# Side-chain substitutions in a nanobody against a DUF3240 protein

A tryptophan, the only one in the site, stood out on the surface studied here, among helical glutamates, a tyrosine and a loop carrying phenylalanine, proline and basic residues. The target was a DUF3240 domain-containing protein from Pseudomonadota, possibly a single domain of it, and the binder was a nanobody. All structures and binding outcomes were computed, not measured.

Target sequence: MSLVQLILVAPANLEETLAEYLLAHPEWGGAFTLLHVEGRGSREHALTPQEQVRGRVARTQFQVVLEADAASHLLAELKLAFPKRDVAWWLTPVLDFGRLA

Starting nanobody: QVQLQESGGGLVQPGGSLRLSCAASGTSSGNHIKGWYRQAPGKERELVASISSRGRTDYAESVEGRFTISRDNVKNTLYLQMNSLKPEDTAMYYCRDLKTQSWGQGTQVTVSS

Computed backbone of the complex, before any changes:
């Protein structure tokens, strides 16, 4: 019924694979934007030695605006495509979305 | 209709090697992002390795340095070279075309000490 923003935060080394997967499935979301970010927190146990020393983790944040039902479908497919990968996700409501063209 | 067919599994001793092949046909024969998955009895399926249409590869931590994913686009075949095999690698191995969502039927790999 409503629009949401799906946020995916993935390890930097998974960026290319996850990006290609999203582009291959435009029917579910397809278009997205990326942010290169640093993570901190209790999930640092899977870090590289350099990341463990610094306490900071390089991550890529994907942002996709889509219908809430489509987001649920995309999440189910991502769980099948990338099982057991360290990808955090959440949804935020979007009041409206459009393009000026 | 079978679009992906795995082969090359078998019984091997720890430290041994195997090369898995996955022949693609139909809509899955294109240069698509593809992956190898495995599932041991009583465990959830996991992504072992993937290869993008540009040839970029990704590996599960448990196999990095030991396994190599590759492809031959002329033969429409995906490969998984598995070296330094351990009993923990025992599983049914599946190939998948991540664009078409097609799965192969699987090939068994058993590493017996």
């Amino acid at each position: 019924m409503s629009l949401v923003q799906l946020i995916l935060v993935a390890p930097a080394n998974l960026e290319e694979t996850l990006a290609e997967y999203l582009l291959a499935h435009p029917e579910w979301g397809g278009a997205f934007t990326l942010l290169h970010v640093e993570g901190r927190g209790s999930r640092e146990h899977a870090l590289t030695p350099q990341e463990q020393v610094r306490g900071r983790v390089a991550r890529t944040q994907f942002q996709v605006v889509l219908e809430a039902d489509a987001a649920s479908h995309l999440l189910a497919e991502l769980k099948l495509a990338f099982p057991k990968r360290d990808v955090a996700w959440w949804l935020t409501p979007v009041l409206d979305f459009g393009r000026l063209a | 209709q079978v679009q992906l067919q795995e082969s090359g599994g078998g019984l091997v001793q720890p430290g041994g090697s195997l090369r898995l092949s996955c022949a693609a046909s139909g809509t899955s024969s294109g240069n698509h992002i593809k992956g190898w998955y495995r599932q041991a009895p009583g465990k959830e399926r996991e992504l072992v390795a993937s290869i993008s249409s540009r040839g970029r590869t990704d590996y599960a931590e448990s196999v990095e340095g030991r396994f190599t994913i590759s492809r031959d686009n002329v033969k429409n075949t995906l490969y998984l070279q598995m070296n330094s095999l351990k009993p923990e690698d025992t599983a049914m191995y599946y190939c998948r075309d991540l664009k078409t969502q097609s799965w192969g039927q699987g090939t068994q790999v058993t590493v017996s000490s």

Numbering runs sequentially along each chain, without an antibody scheme. Each trial was built on and compared with the current lead, initially the starting nanobody.

## Trial 1: S53→R and Q101→H

The binder with S53→R and Q101→H was predicted to be a much weaker hit than the current lead. In CDR2, S53 had hydrogen-bonded to target E20, through both side chain and backbone. In CDR3, Q101 had hydrogen-bonded to target Y21 and E77 and rested against H25 and W28. The variant could not be placed reliably on the target, so its contacts were unknown and neither substitution could be singled out.

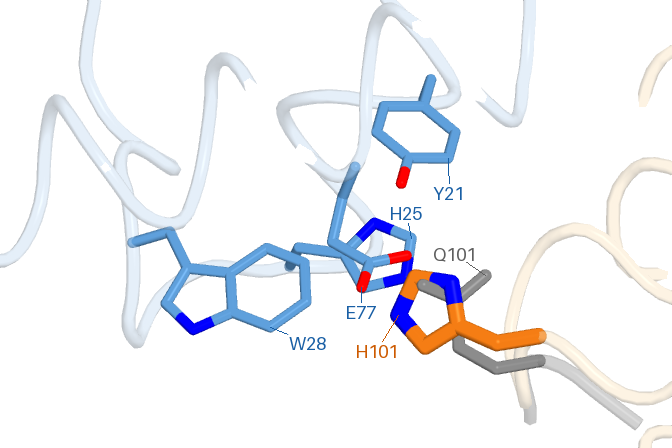
Q101→H near target Y21, H25, W28 and E77, with the old side chain in gray, the new one in orange and target residues in blue. Dashes in these pictures mark polar contacts in a single prediction; the text goes by what most predictions agree on, which may be fewer bonds.

## Trial 2: S52→N and L98→Y

Predicted binding strength for the S52→N, L98→Y variant was far lower than for the current lead. S52, in CDR2, had only grazed target E20. L98, in CDR3, had lain against target Y21 and made a backbone hydrogen bond to H25. No dependable model of the complex emerged. Both replacements were larger, so crowding at either position was plausible.

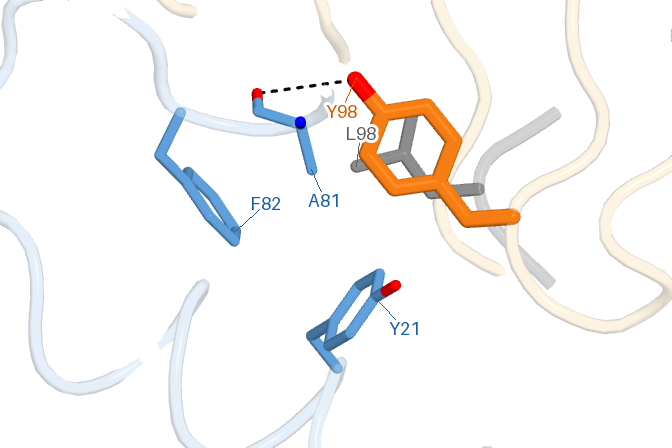
L98→Y beside target Y21, A81 and F82.

## Trial 3: S53→N and D58→S

The S53→N, D58→S variant was expected to bind much more weakly than the current lead. D58, in CDR2, had touched target L14 and formed a salt bridge with R85. Serine removed the charge that pairing needed, while asparagine altered the side chain bonded to target E20. Either could have mattered, and the binding geometry was too uncertain to say which.

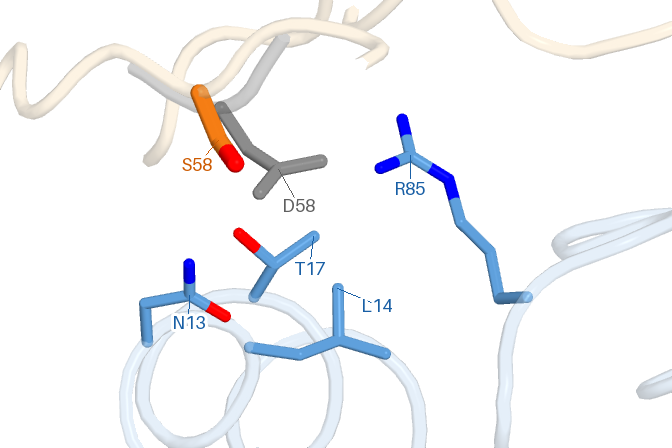
D58→S, with the variant overlaid on the earlier design's pose, near target N13, L14, T17 and R85.

## Trial 4: R56→K and Q101→L

With R56→K and Q101→L engineered in, the binder was predicted to be a tighter partner for the target. K56, in CDR2, stayed against target E16, as the arginine had. L101 gave up the hydrogen bonds to target Y21 and E77 but remained against H25 and W28, whose rings may suit a nonpolar neighbor. Elsewhere, binder E46 reached target K84, and binder S50 hydrogen-bonded to T17. Credit belonged to the pair, and both substitutions entered the current lead.

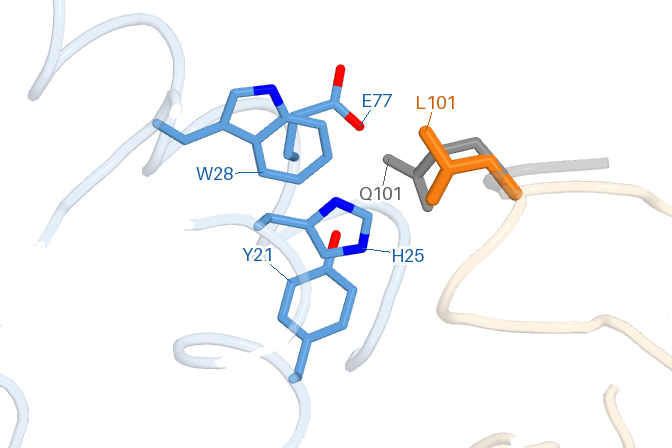
Q101→L among target Y21, H25, W28 and E77.

## Trial 5: H32→Y

In the H32→Y variant, modelled recognition of the target was poorer. The CDR1 histidine had just brushed target E20, whereas the tyrosine settled against A24. Meanwhile, the hydrogen bond from binder S50 to target T17 disappeared. The larger ring may have shifted the binder slightly, offsetting whatever its new contact offered.

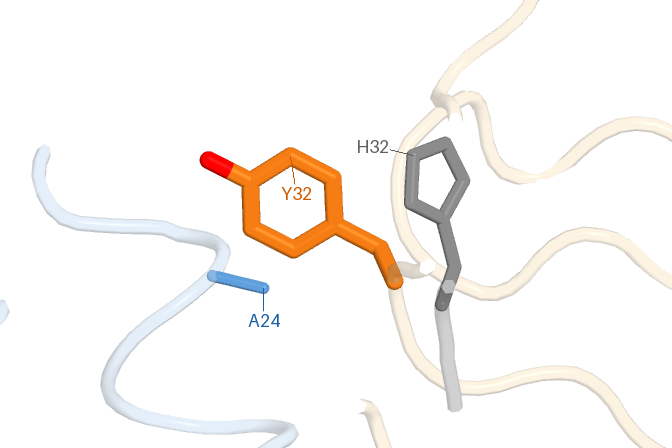
H32→Y next to target A24.

## Trial 6: T57→V and L98→G

The binder with T57→V and L98→G was computed to be a far weaker hit than the current lead. T57, in CDR2, had made only glancing contact with target N13, while L98 had sat against Y21 and A81. No reliable complex was obtained. Glycine removes a side chain and loosens the backbone, making it a reasonable suspect, but the valine was never tested separately.

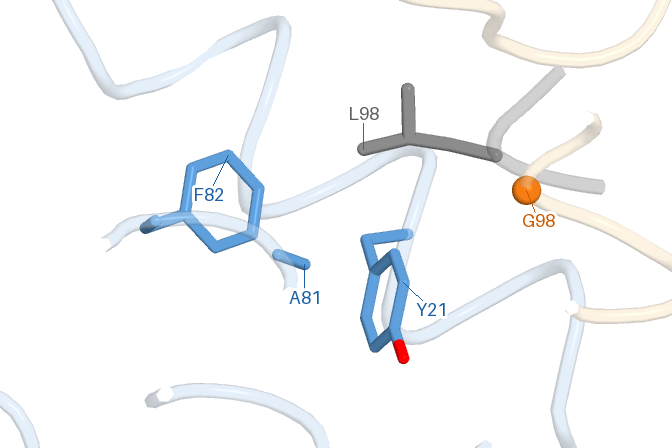
L98→G near target Y21, A81 and F82.

## Trial 7: R96→L and L98→N

Predicted binding strength for the R96→L, L98→N variant was about level with the current lead. In CDR3, R96 had skimmed target L80 and A81, and L96 now rested on A81. N98 lost its contact with A81 but kept Y21 and the backbone bond to H25, so one position may have covered for the other.

Binder K34 gained a salt bridge with target E20, and binder D58 met and hydrogen-bonded to N13. Against that, binder I33 left target T17 and E20, and S50 lost its bond to T17. Neither substitution was kept.

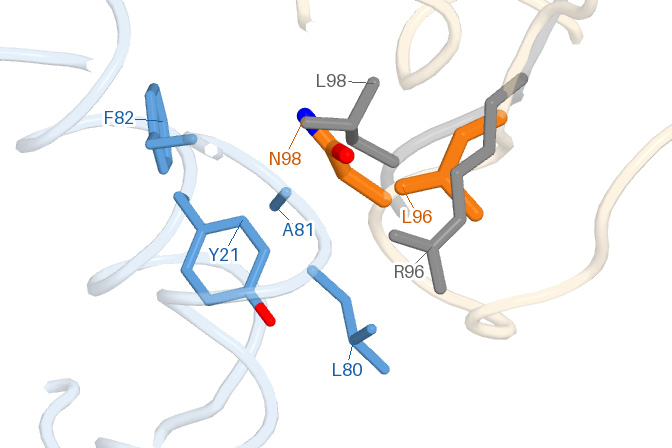
R96→L and L98→N beside target Y21, L80, A81 and F82.

## Trial 8: S29→F and T100→S

The S29→F, T100→S variant was expected to bind more weakly than the current lead. Neither position 29 in CDR1 nor position 100 in CDR3 touched the target consistently, before or after. Binder I33, R54 and K99 gained polar links to target E20, E16 and A24, respectively, while binder E46 left K84. These contacts did not explain the decline.

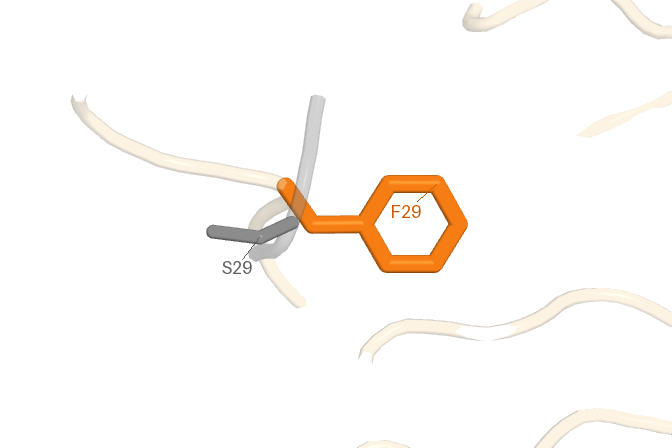
S29→F, with no target residue close enough to be drawn.

## Trial 9: S53→K

With S53→K, the binder was predicted to be a looser partner. Lysine kept the backbone hydrogen bond to target E20 but lost the side-chain bond, and formed no salt bridge despite its charge. Binder S52 came against E20 and K99 bonded to the backbone of A24, while the I33–E20, E46–K84 and S50–T17 binder–target contacts vanished. A short hydroxyl probably fitted this glutamate better than a longer side chain, consistent with the paired trials containing arginine and asparagine.

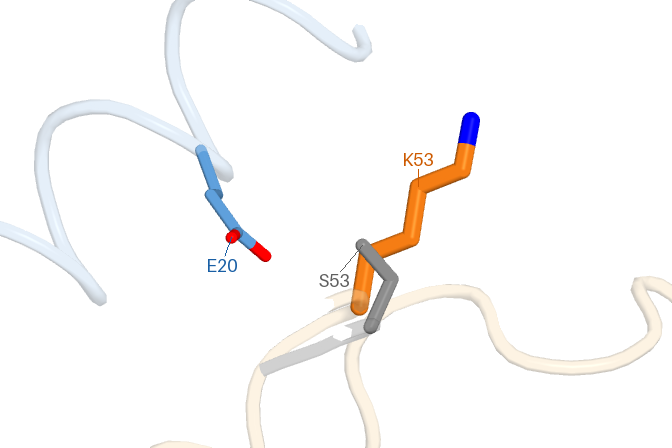
S53→K beside target E20.

## Trial 10: S52→T

In the S52→T variant, modelled recognition of the target was better. In the current lead, S52 had rested on target E16 and hydrogen-bonded to it. Threonine preserved both interactions and also reached T17, presumably because it adds a methyl group while keeping the hydroxyl.

Binder I33 gained a backbone bond to target E20, and D58 drew against R85. The Y37–P83, E46–K84 and S50–T17 binder–target contacts were lost, suggesting that none was essential. T52 was carried forward.

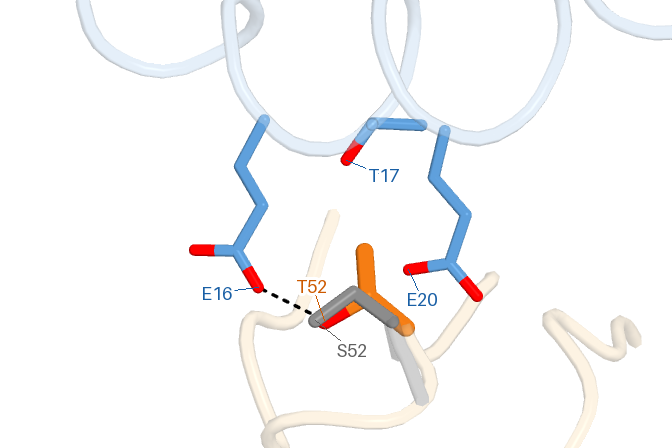
S52→T alongside target E16, T17 and E20.

## Trial 11: S28→I

The binder with S28→I was predicted to be a hit comparable to the current lead. Neither serine nor isoleucine at this CDR1 position made lasting contact with the target. The added hydrophobic surface apparently had nothing to lie against, and the serine stayed.

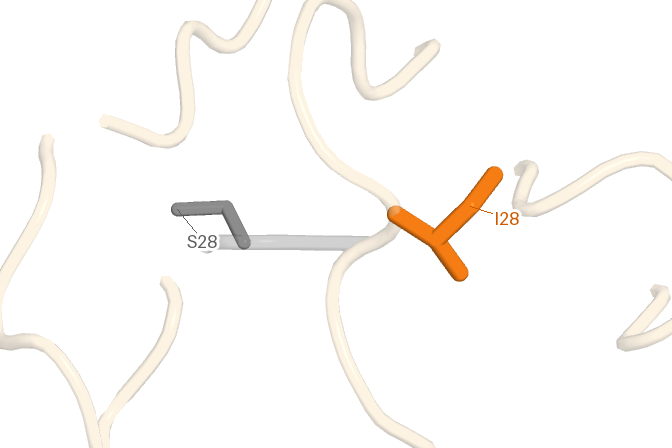
S28→I, with the old binder overlaid on the new pose and no target residue near enough to be drawn.

## Trial 12: S50→Y

Computed binding strength for the S50→Y variant was far below that of the current lead. The CDR2 serine had scarcely touched target T17, whereas tyrosine hydrogen-bonded to it and pressed against both T17 and F82. Binder R96 and L101 gained contacts with target E77, and L98 with F82. However, binder I33 lost T17, and framework L47 lost F82 and R85. The ring seemed to have won its place by displacing its neighbors.

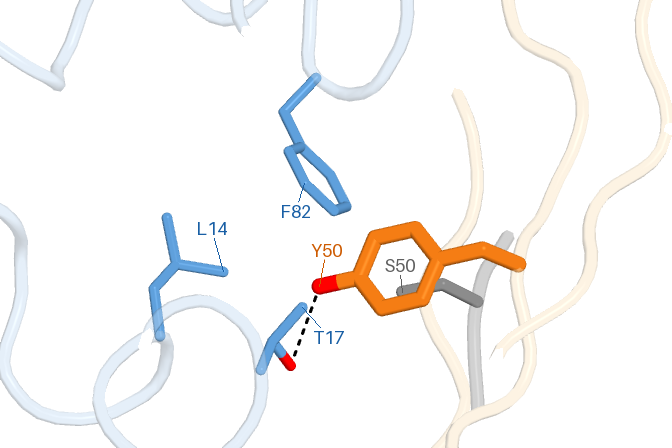
S50→Y among target L14, T17 and F82.

## Trial 13: S50→N

The S50→N variant was expected to show weaker binding than the current lead. Asparagine only grazed target T17, A81 and F82. Binder R96 and L101 again engaged target E77, but L47 lost F82 and D58 no longer lay against R85. Position 50 appeared short of room, with a moderate enlargement costing less than an aromatic ring.

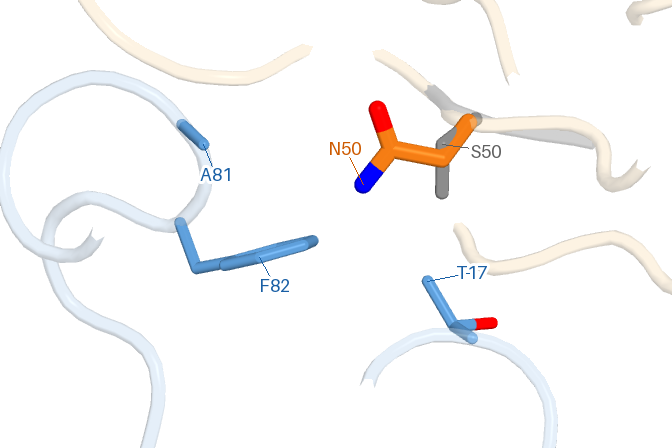
S50→N near target T17, A81 and F82.

## Trial 14: T52→Q

With T52→Q, the binder was predicted to be a much looser partner. Threonine had hydrogen-bonded to target E16 while fitting against E16 and T17. The glutamine variant had no trustworthy placement on the target. Glutamine can donate hydrogen bonds too, but its amide probably extended too far for this close approach to the helix.

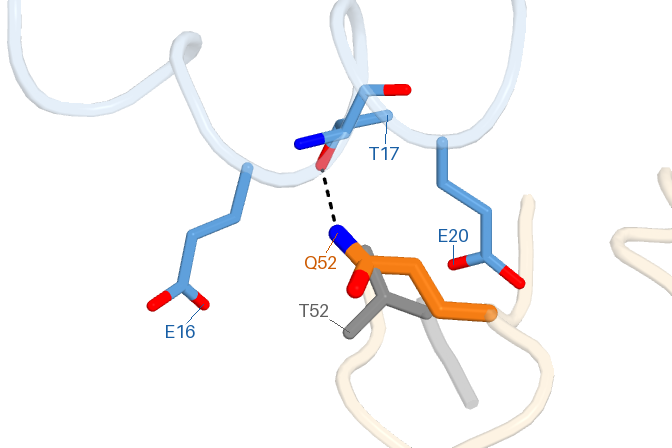
T52→Q beside target E16, T17 and E20.

## Trial 15: I33→Y

In the I33→Y variant, modelled recognition of the target was far poorer. I33, in CDR1, had lain against target T17 and E20, with a backbone hydrogen bond to E20. The modelled complex was too uncertain to reveal new contacts. A broad, rigid ring may not have fitted where the aliphatic side chain had.

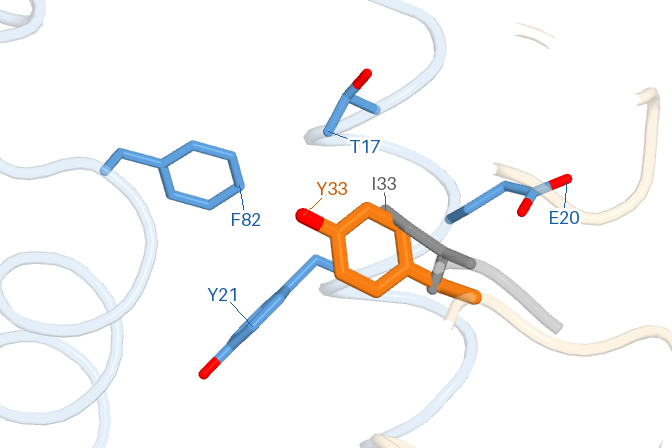
I33→Y near target T17, E20, Y21 and F82.

## Trial 16: T52→Y

The binder with T52→Y was predicted to be a much weaker hit than the current lead. Again, no reliable arrangement of the chains was found. Tyrosine has a hydroxyl but holds it beyond an aromatic ring, probably too far out to reproduce threonine's bond to target E16 without crowding the helix.

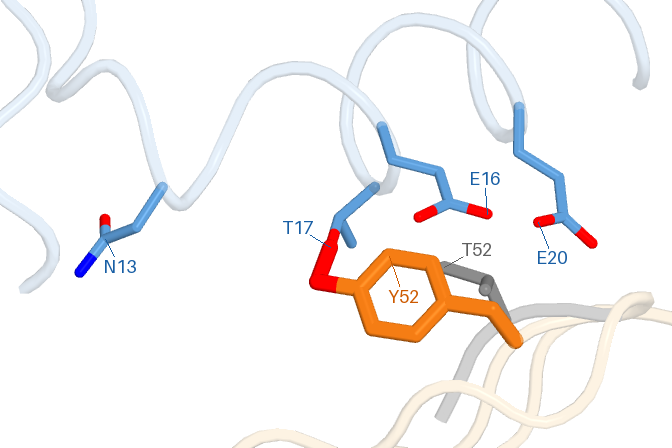
T52→Y among target N13, E16, T17 and E20.

## Trial 17: T52→L

Predicted binding strength for the T52→L variant was far lower than for the current lead. Leucine touched target E16, T17 and now E20, but could not keep the hydrogen bond to E16. Binder I33 lost T17 and its backbone bond to E20. Binder Y37 replaced L47 against target P83, and K56 gained a salt bridge with E16. Taken together, the variants suggested that position 52 needed both small size and a hydroxyl.

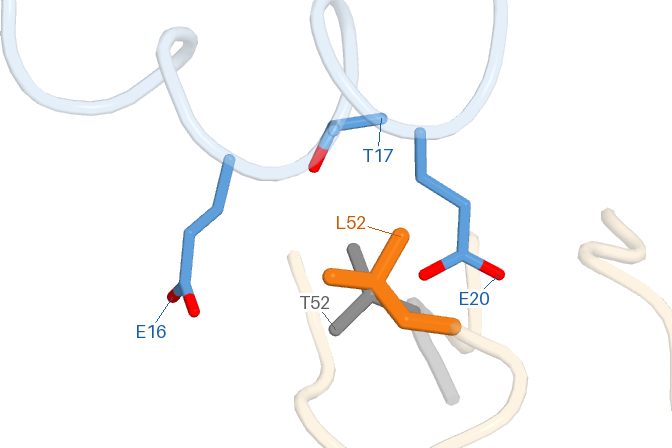
T52→L against target E16, T17 and E20.

## Trial 18: K99→R

The K99→R variant was expected to bind far more weakly than the current lead. Both side chains were positive, and both rested on target A24 from CDR3. Binder Y59 gained a backbone bond to target R85 and R96 a salt bridge with E77, while L47 lost its packing against R85. These modest shifts did not account for so large a drop.

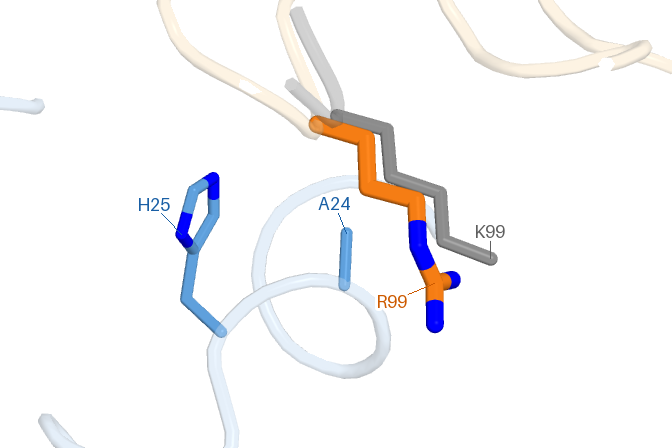
K99→R near target A24 and H25.

## Trial 19: I33→L

With I33→L, the binder was predicted to be a tighter partner. Leucine kept the contacts with target T17 and E20 and the backbone bond to E20, and it also reached Y21. Binder D58 lay less closely against target R85, though their salt bridge remained. Leucine branches farther from the backbone than isoleucine, which probably extended its reach without tyrosine's bulk. It was carried forward.

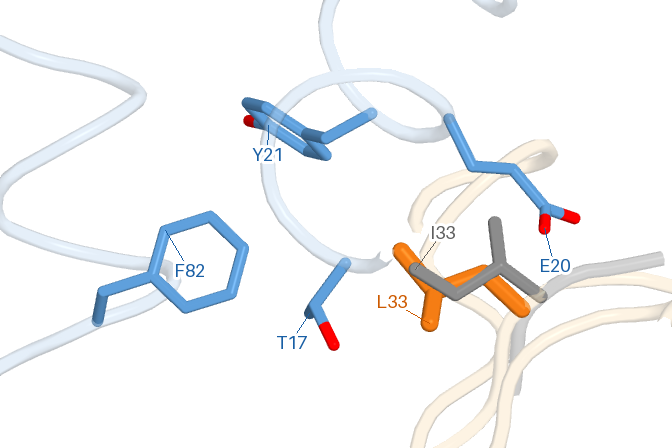
I33→L among target T17, E20, Y21 and F82.

## The resulting design

The best design combined I33→L, S52→T, R56→K and Q101→L. It was predicted to bind far better than the starting nanobody, with a confidently modelled interface.

Final nanobody: QVQLQESGGGLVQPGGSLRLSCAASGTSSGNHLKGWYRQAPGKERELVASITSRGKTDYAESVEGRFTISRDNVKNTLYLQMNSLKPEDTAMYYCRDLKTLSWGQGTQVTVSS

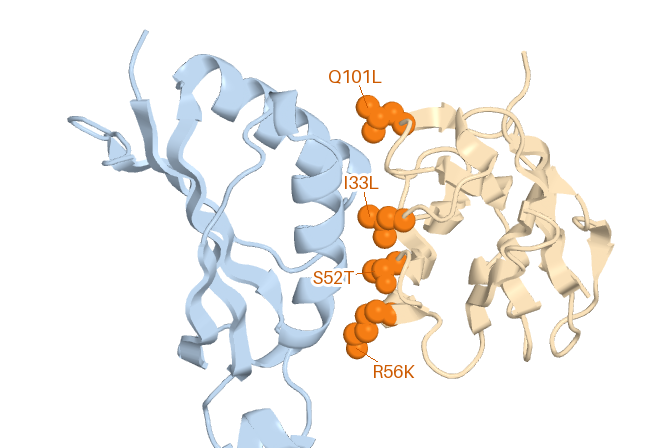
The whole final complex, with the target in pale blue, the binder in pale orange and side chains differing from the start as orange spheres.

## What this target wants from a binder

Along the target helix bearing E16, T17, E20 and Y21, the predictions favored close-fitting side chains: leucine at binder position 33, threonine at 52 and serine at 53. The two hydroxyls bonded to the glutamates, with binder R54 and K56 also lying against E16. Position 50 did best as a small serine.

In CDR3, the favored design placed L98 against target Y21 and A81, K99 against A24, and L101 against H25 and W28. Asparagine at 98 was tolerated alongside L96, and L101 was only assessed together with K56. On the target's A81–R85 stretch, framework Y37 bonded to the backbone of A81, L47 covered F82, P83 and R85, and D58 supplied a negative partner for R85.

The predictions argued against tyrosine at binder positions 32, 33, 50 and 52, longer side chains at 50, 52 and 53, and arginine at 99. They favored small refinements that preserved neighboring contacts over added bulk or charge.